# Reading a minibinder interface on a MarR regulator

The target is a MarR-family DNA-binding transcriptional regulator from Micrococcales, possibly a single domain of it: MRKAATMMERHADAVVARATGVSLGQYMVLSVVHARTGPVTQQAIADRLGLTKGTVSRLLDGARRAGHAETAPSETSRRERVVTLTPAGRAVVDAADVAMLGSEMATFAMREPALAATMVEGLHALIASLEEAD

The starting binder has 67 residues: SRKILKRRLLRFIKSFAHFLVRIARNILKNKKKSGEIDKETEEKIEKLYKLAKDDDEDATKALKKEE

A model of the two together, with the target as the first chain:
């Protein structure tokens, strides 16, 4: 397990939870839905975040209990469920986004934007390479 | 075990990339704070913003393709 990844996740979780009361995992799932204009499947969330569908399902169960998200059957696939945000869920993501602007990761991105851009490009290239090797 | 390690690595990379792209989007959206950024820095943050926009469109296309 990489130390840097664990440290960043713990920091981000602390920032989000302190400001909003939701976990980093909750925020990440809700933020994928927040970014789209239409309904989003649980599989699409899982693919975007590199999570299992089971992990996404558990995070969404928590979000539903908190009143942040709703799920419904897909209009085109009976086996697939789509996810939408409630007004409360949208507000929580907005608040978390603001809180994250004060995080050490946002500070790094503003101080070293070329390095941050290179990191994202490198991560996307590595994703592509790993997926092709299969 | 090697396949499990690869999946854990892929999970981290995807989550981290999404996180950074989301931060870049929010920096640019908040005009009051990004107005203090010089042009060189702004151009690099805009590159990250472009990545965020492309990811949103890709996710929408993938959903339509599955339908």
């Amino acid at each position: 397990m990489r130390k840097a990844a664990t440290m960043m996740e713990r920091h981000a979780d602390a920032v989000v939870a302190r400001a909003t009361g939701v976990s980093l995992g909750q925020y990440m799932v809700l933020s994928v839905v927040h970014a789209r204009t239409g309904p989003v499947t649980q599989q699409a969330i899982a693919d975007r975040l590199g999570l299992t569908k089971g992990t996404v399902s558990r995070l969404l169960d928590g979000a539903r209990r908190a009143g942040h998200a709703e799920t419904a059957p897909s209009e085109t696939s009976r086996r697939e469920r789509v996810v939408t945000l409630t007004p409360a869920g949208r507000a929580v993501v907005d608040a978390a986004d603001v809180a994250m602007l004060g995080s050490e990761m946002a500070t790094f991105a503003m101080r070293e934007p070329a390095l941050a851009a290179t990191m994202v490009e490198g991560l996307h290239a590595l994703i592509a390479s790993l997926e092709e090797a299969d | 075990s090697r396949k499990i390690l690869k999946r854990r690595l892929l999970r981290f990379i995807k989550s981290f990339a999404h996180f950074l792209v989301r931060i870049a989007r929010n920096i640019l959206k908040n005009k009051k704070k990004s107005g203090e950024i010089d042009k060189e820095t702004e151009e690099k943050i805009e590159k990250l913003y472009k990545l965020a926009k492309d990811d949103d469109e890709d996710a929408t296309k993938a959903l339509k393709k599955e339908e």

The binder's first helix lies along a largely hydrophobic site that includes target Met8, Met28, Met105, Leu123 and Ile127, bordered by charged residues such as Arg48 and Asp97. Its second helix meets the target around Pro113 to Glu121.

All structures and outcomes here come from computation, not experiment. Each mutant edits the incumbent, the best binder so far, and is compared with it.

## 1. S15L and D55N

The predicted verdict is essentially unchanged binding. In the first helix, Leu15 trades serine's hydrogen bond to the target's Leu49 backbone for contact with Met8, Glu9 and Met28. In the second, Asn55 reaches target Val120 and hydrogen-bonds to His124 as the binder shifts. Gains and losses may cancel, and the starting design stays.

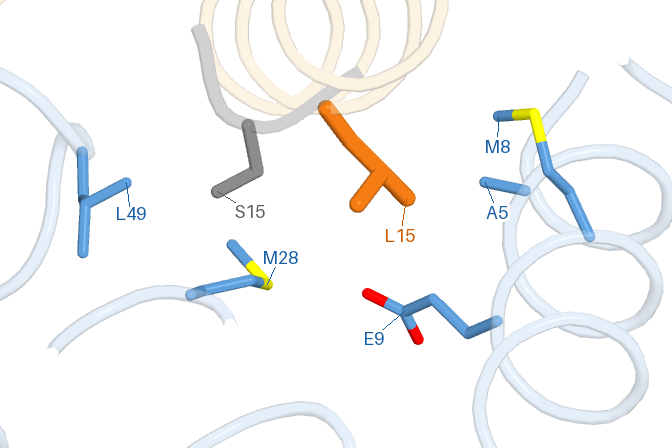
S15L near target Met8, Glu9, Met28 and Leu49, with the old side chain gray, the new one orange and target residues blue. In every panel, a dashed line is a polar contact in that particular model; only those that persist from model to model count as bonds in the text.

## 2. F19K and R22D

This pair is predicted to destabilize binding and is dropped. No reliable bound arrangement emerges, so any explanation rests on the old contacts. Binder Phe19 sits among target Ala12, Met28, Met100 and Met105, a poor environment for a charge. Binder Arg22 forms a salt bridge with target Asp97, which aspartate would probably repel.

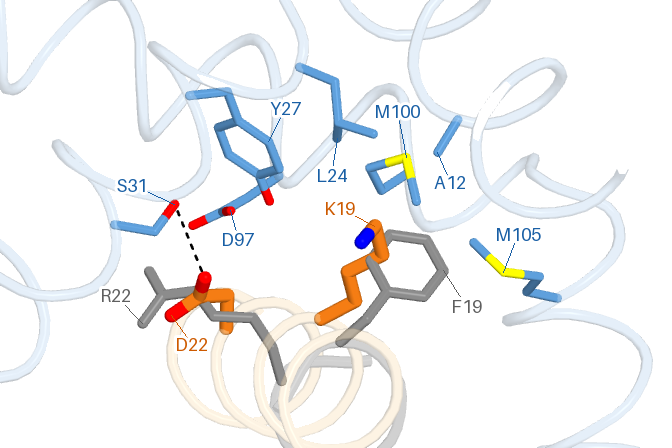
F19K and R22D with target Ala12, Leu24, Asp97, Met100 and Met105.

## 3. R11H and D55L

The mutant's modelled binding far outperforms the incumbent's, and both edits carry forward. The binder shifts, and His11 keeps only a trace of arginine's contact with target Gly50. Where Asp55 only grazed target Arg36 and Arg48, Leu55 rests against Val120, Leu123 and His124. Covering this largely nonpolar patch plausibly helps, though neither edit is tested alone.

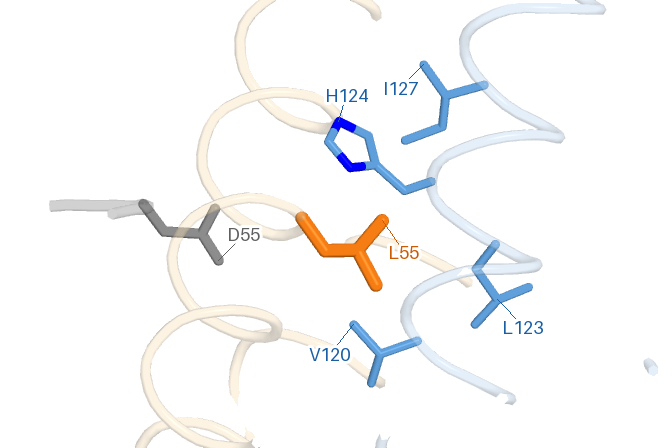
D55L by target Val120, Leu123, His124 and Ile127, with the old binder superimposed on the new placement.

## 4. I13V and D56W

These edits are expected to leave binding about as it is, so the incumbent stays. Binder Val13, though smaller, still reaches target Leu123 and Ile127. Binder Trp56 lies against target Arg48, perhaps making up for the salt bridge that aspartate forms there.

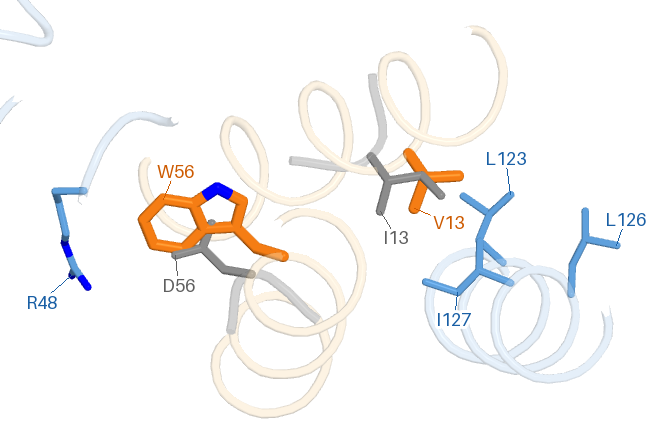
I13V and D56W with target Arg48, Leu123, Leu126 and Ile127.

## 5. F19R and D56Y

With these edits, computed binding comes out weaker, and they are discarded. Binder Tyr56 replaces the salt bridge with hydrogen bonds to the target backbone at Arg48 and Gly50. Binder Arg19 keeps target Met105 but loses phenylalanine's contacts with Leu24 and Met28. Both mutants with a charge at 19 fare worse, suggesting that this pocket prefers a hydrophobe.

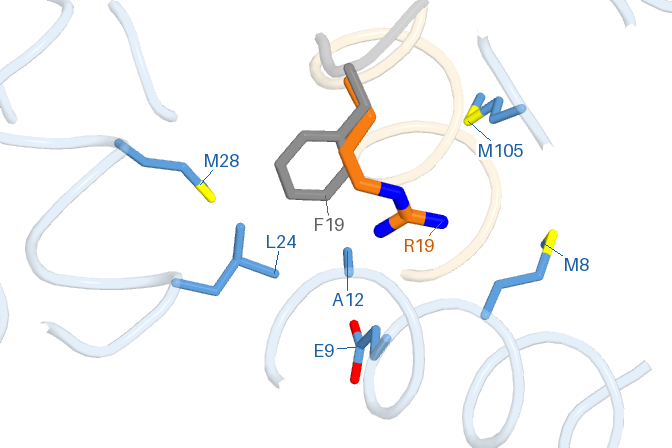
F19R among target Met8, Leu24, Met28 and Met105.

## 6. K6G and L55M

The predicted consequence is weakened binding, so the incumbent holds. Binder Met55 touches the same target residues as leucine. Binder Gly6 loses lysine's hydrogen bond to the target's Leu130 backbone and its salt bridge with Asp134. Glycine also tends to loosen helices, making K6G the likelier cause.

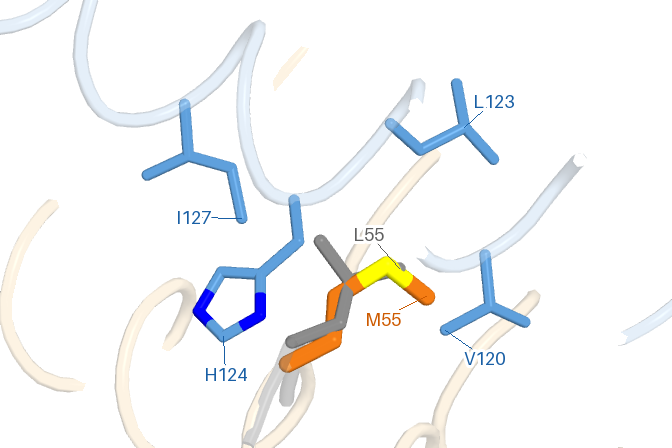
L55M beside target Val120, Leu123, His124 and Ile127.

## 7. L20I and L48I

The computed verdict is reduced binding, and neither edit is kept. Binder Ile20 loses target Met105 and only brushes Val120. Binder Ile48 retains target Ala116 and Ala117 and adds Pro113, which binder Ile45 loses. Isoleucine branches close to the backbone and may fit these helical positions less well than leucine.

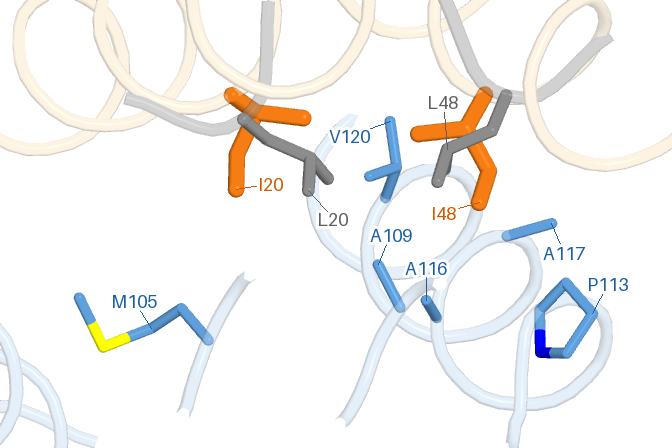
L20I and L48I with target Met105, Pro113, Ala116, Ala117 and Val120.

## 8. F16Y and H18F

This pair is predicted to stabilize binding and becomes the incumbent. Binder Tyr16 keeps target Met8 and Leu123 but loses Met105. Binder Phe18 meets target Met28 and Leu49, just as histidine does. The contacts do not explain the gain, although a less polar ring should suit those neighbors.

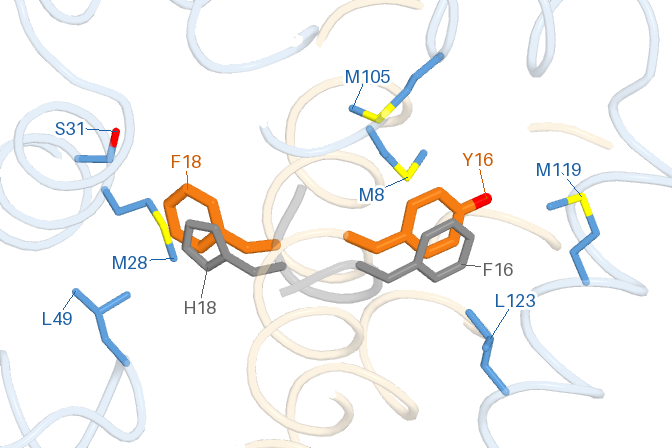
F16Y and H18F with target Met8, Met28, Leu49, Met105 and Leu123.

## 9. Y16F and N26T

The mutant is predicted to outperform the incumbent and replaces it. Restored binder Phe16 adds target Met119 to Met8 and Leu123, while Thr26 keeps asparagine's contact with target Leu101. Removing a hydroxyl from hydrophobic surroundings may help. Since reversing F16Y accompanies a further gain, H18F looks the likelier source of the previous one.

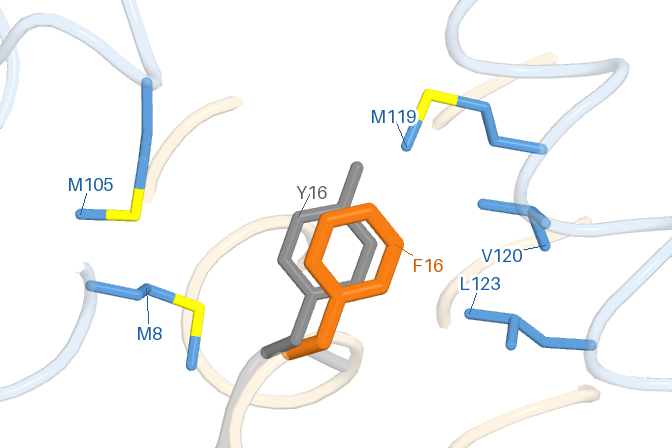
Y16F amid target Met8, Met105, Met119, Val120 and Leu123.

## 10. L9M and T26V

These edits are expected to weaken binding and are set aside. Binder Met9 retains target Leu126 but loses Leu130. Binder Val26 keeps target Leu101 and also meets Asp97, with no hydroxyl to offer that charged neighbor. Either change could be responsible.

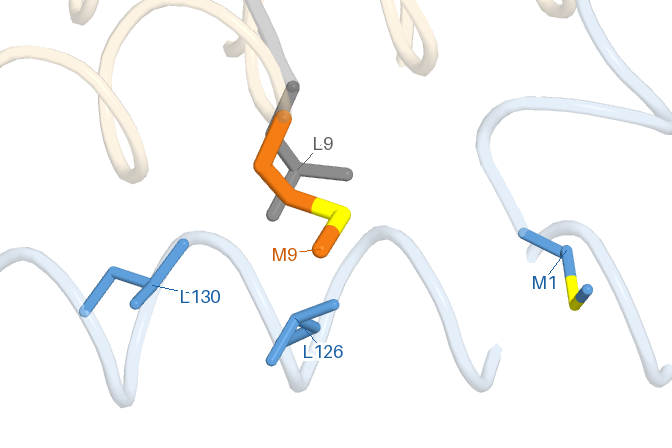
L9M near target Met1, Leu126 and Leu130.

## 11. T26E and T60S

Here modelled binding comes out about equal to the incumbent's, and neither edit is adopted. Binder Ser60 hydrogen-bonds to the backbone of target Arg48, which threonine hardly reaches. Binder Glu26 keeps target Leu101 but brings its negative charge close to Asp97. Repulsion may offset the new bond.

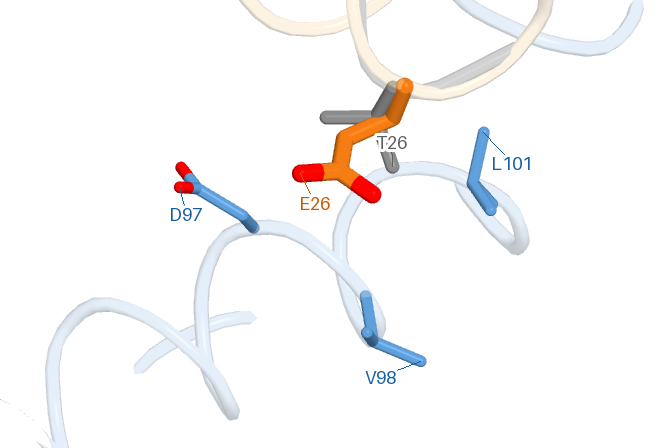
T26E beside target Asp97, Val98 and Leu101.

## 12. K6L and L10M

The computed consequence is weakened binding, and the incumbent remains. Binder Met10 makes fuller contact with target Ile127. Binder Leu6 still touches target Leu130 but cannot form lysine's hydrogen bond or its salt bridge with Asp134. Both mutants lacking Lys6 fare worse, hinting that its charged tip matters.

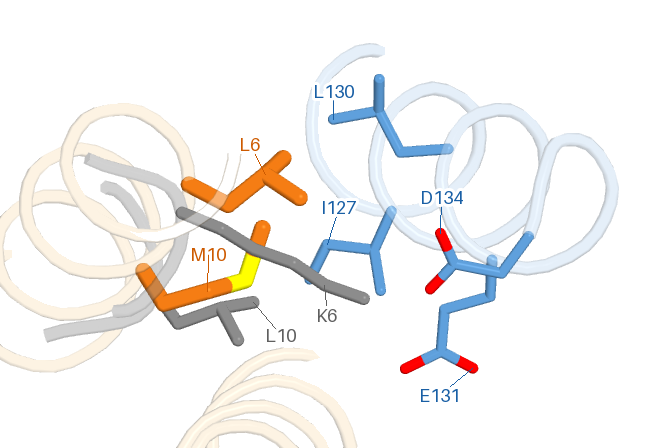
K6L and L10M with target Ile127, Leu130, Glu131 and Asp134.

## 13. L20M and T60S

The predicted verdict is improved binding, and both edits carry forward. Binder Met20 lightly touches target Met105 as well as Val120, which leucine also skims. Binder Ser60 again hydrogen-bonds to the target's Arg48 backbone, and binder Lys64 now contacts target Asp47. The serine's bond may pay off without Glu26, but Met20 could also contribute.

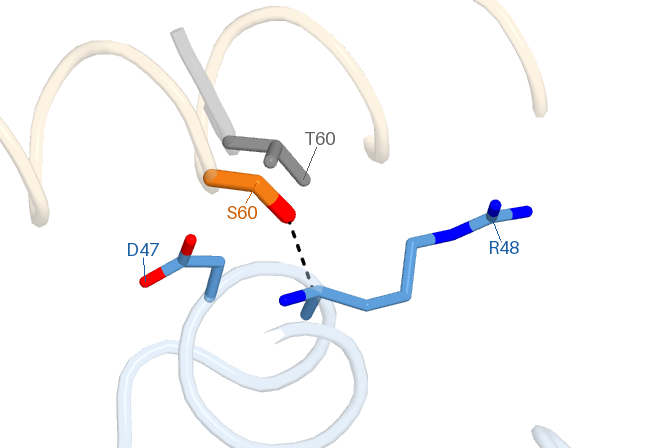
T60S next to target Asp47 and Arg48.

## 14. N30M and D54N

This pair is predicted to be neutral for binding and is not kept. Binder Met30 settles against target Val98, which asparagine only skims. Binder Asn54, like aspartate, scarcely reaches target His124. Both positions appear peripheral.

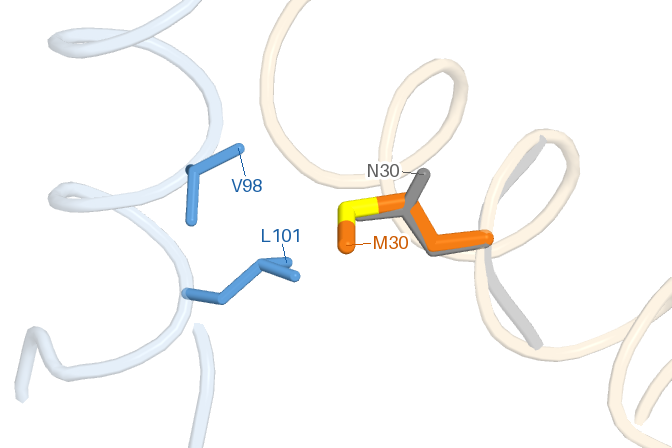
N30M near target Val98 and Leu101.

## 15. K14Q and K65R

The mutant's computed binding parallels that of the incumbent, which stays. Binder Gln14 gives up lysine's hydrogen bond to the target's Arg48 backbone and most contact with Leu49. It also removes a positive charge near Arg48, perhaps an even trade. Binder Arg65 preserves the salt bridge with target Glu131.

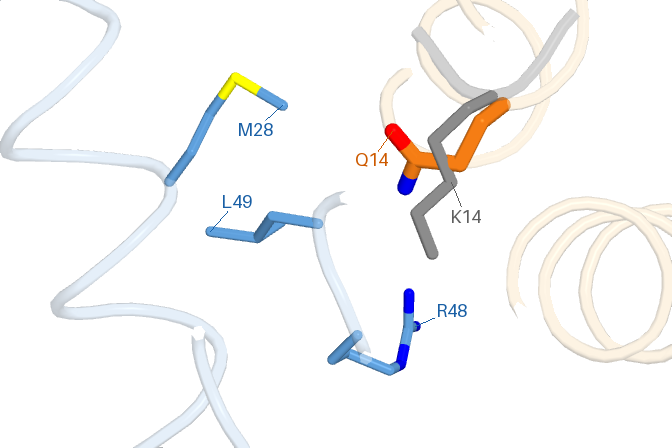
K14Q by target Met28, Arg48 and Leu49.

## 16. S15A and L48N

These edits are expected to weaken binding greatly and are discarded. Binder Ala15 loses serine's hydrogen bond with target Glu9. Binder Asn48 hydrogen-bonds to the target's Pro113 backbone but loses Ala116, while binder Ile45 loses Pro113. A polar amide is probably a poor replacement for leucine against these alanines, though S15A may share the cost.

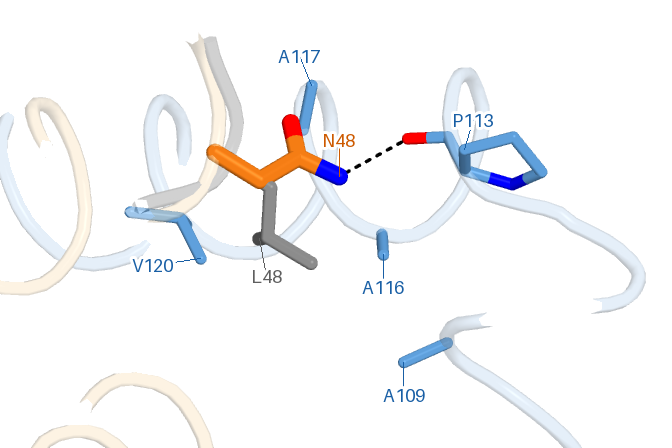
L48N facing target Ala109, Pro113, Ala116, Ala117 and Val120.

## 17. F12M and L48Y

With these edits, predicted binding comes out far weaker, and the incumbent stands. Binder Met12 keeps target Ala5 but exchanges Met8 and Leu123 for Met1 and Arg2. Binder Tyr48 adds target Ala109 and Val120, while binder Phe19 loses target Met105. The bulky tyrosine may disturb the fit, or the missing ring at 12 may matter more.

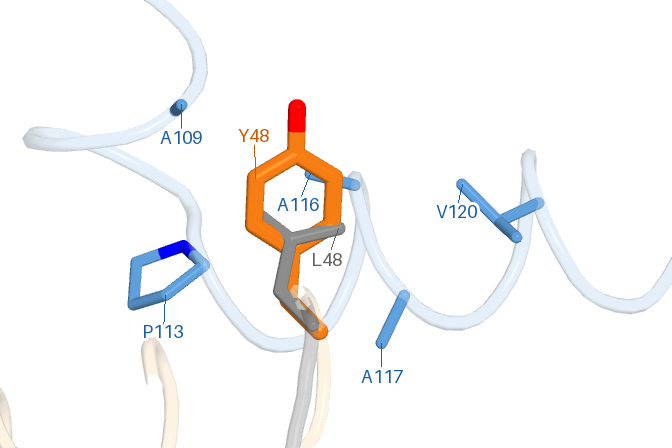
L48Y facing target Ala109, Pro113, Ala116, Ala117 and Val120.

## What the target wants

The best design is mutant 13, which carries R11H, H18F, L20M, N26T, D55L and T60S and is predicted to bind far better than the start: SRKILKRRLLHFIKSFAFFMVRIARTILKNKKKSGEIDKETEEKIEKLYKLAKDLDEDASKALKKEE

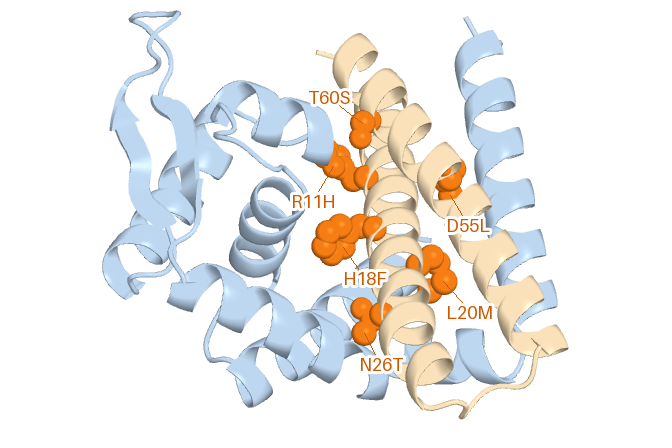
The final complex, with the target pale blue, the binder pale orange and side chains that differ from the start as orange spheres.

Because edits come in pairs, preferences at single positions remain inferences. The predictions favor an aromatic face on the first helix: binder Phe12, Phe16, Phe18 and Phe19 against the target's methionine-rich surface, with isoleucine or valine at 13. On the second helix, they favor leucine at 48 against target Ala116 and Ala117, and at 55 against Val120, Leu123 and His124.

Around that core, the favored design pairs binder Ser15 with target Glu9, Arg22 with Asp97, and Ser60 with the Arg48 backbone. It also keeps Lys6 beside target Leu130. Binder positions 14, 30, 54 and 65 appear to tolerate the changes tried.

The predictions argue against a charge at binder position 19, an acid at 22, and removing Lys6. They also disfavor isoleucine, asparagine or tyrosine in place of Leu48, even when the replacement makes new contacts.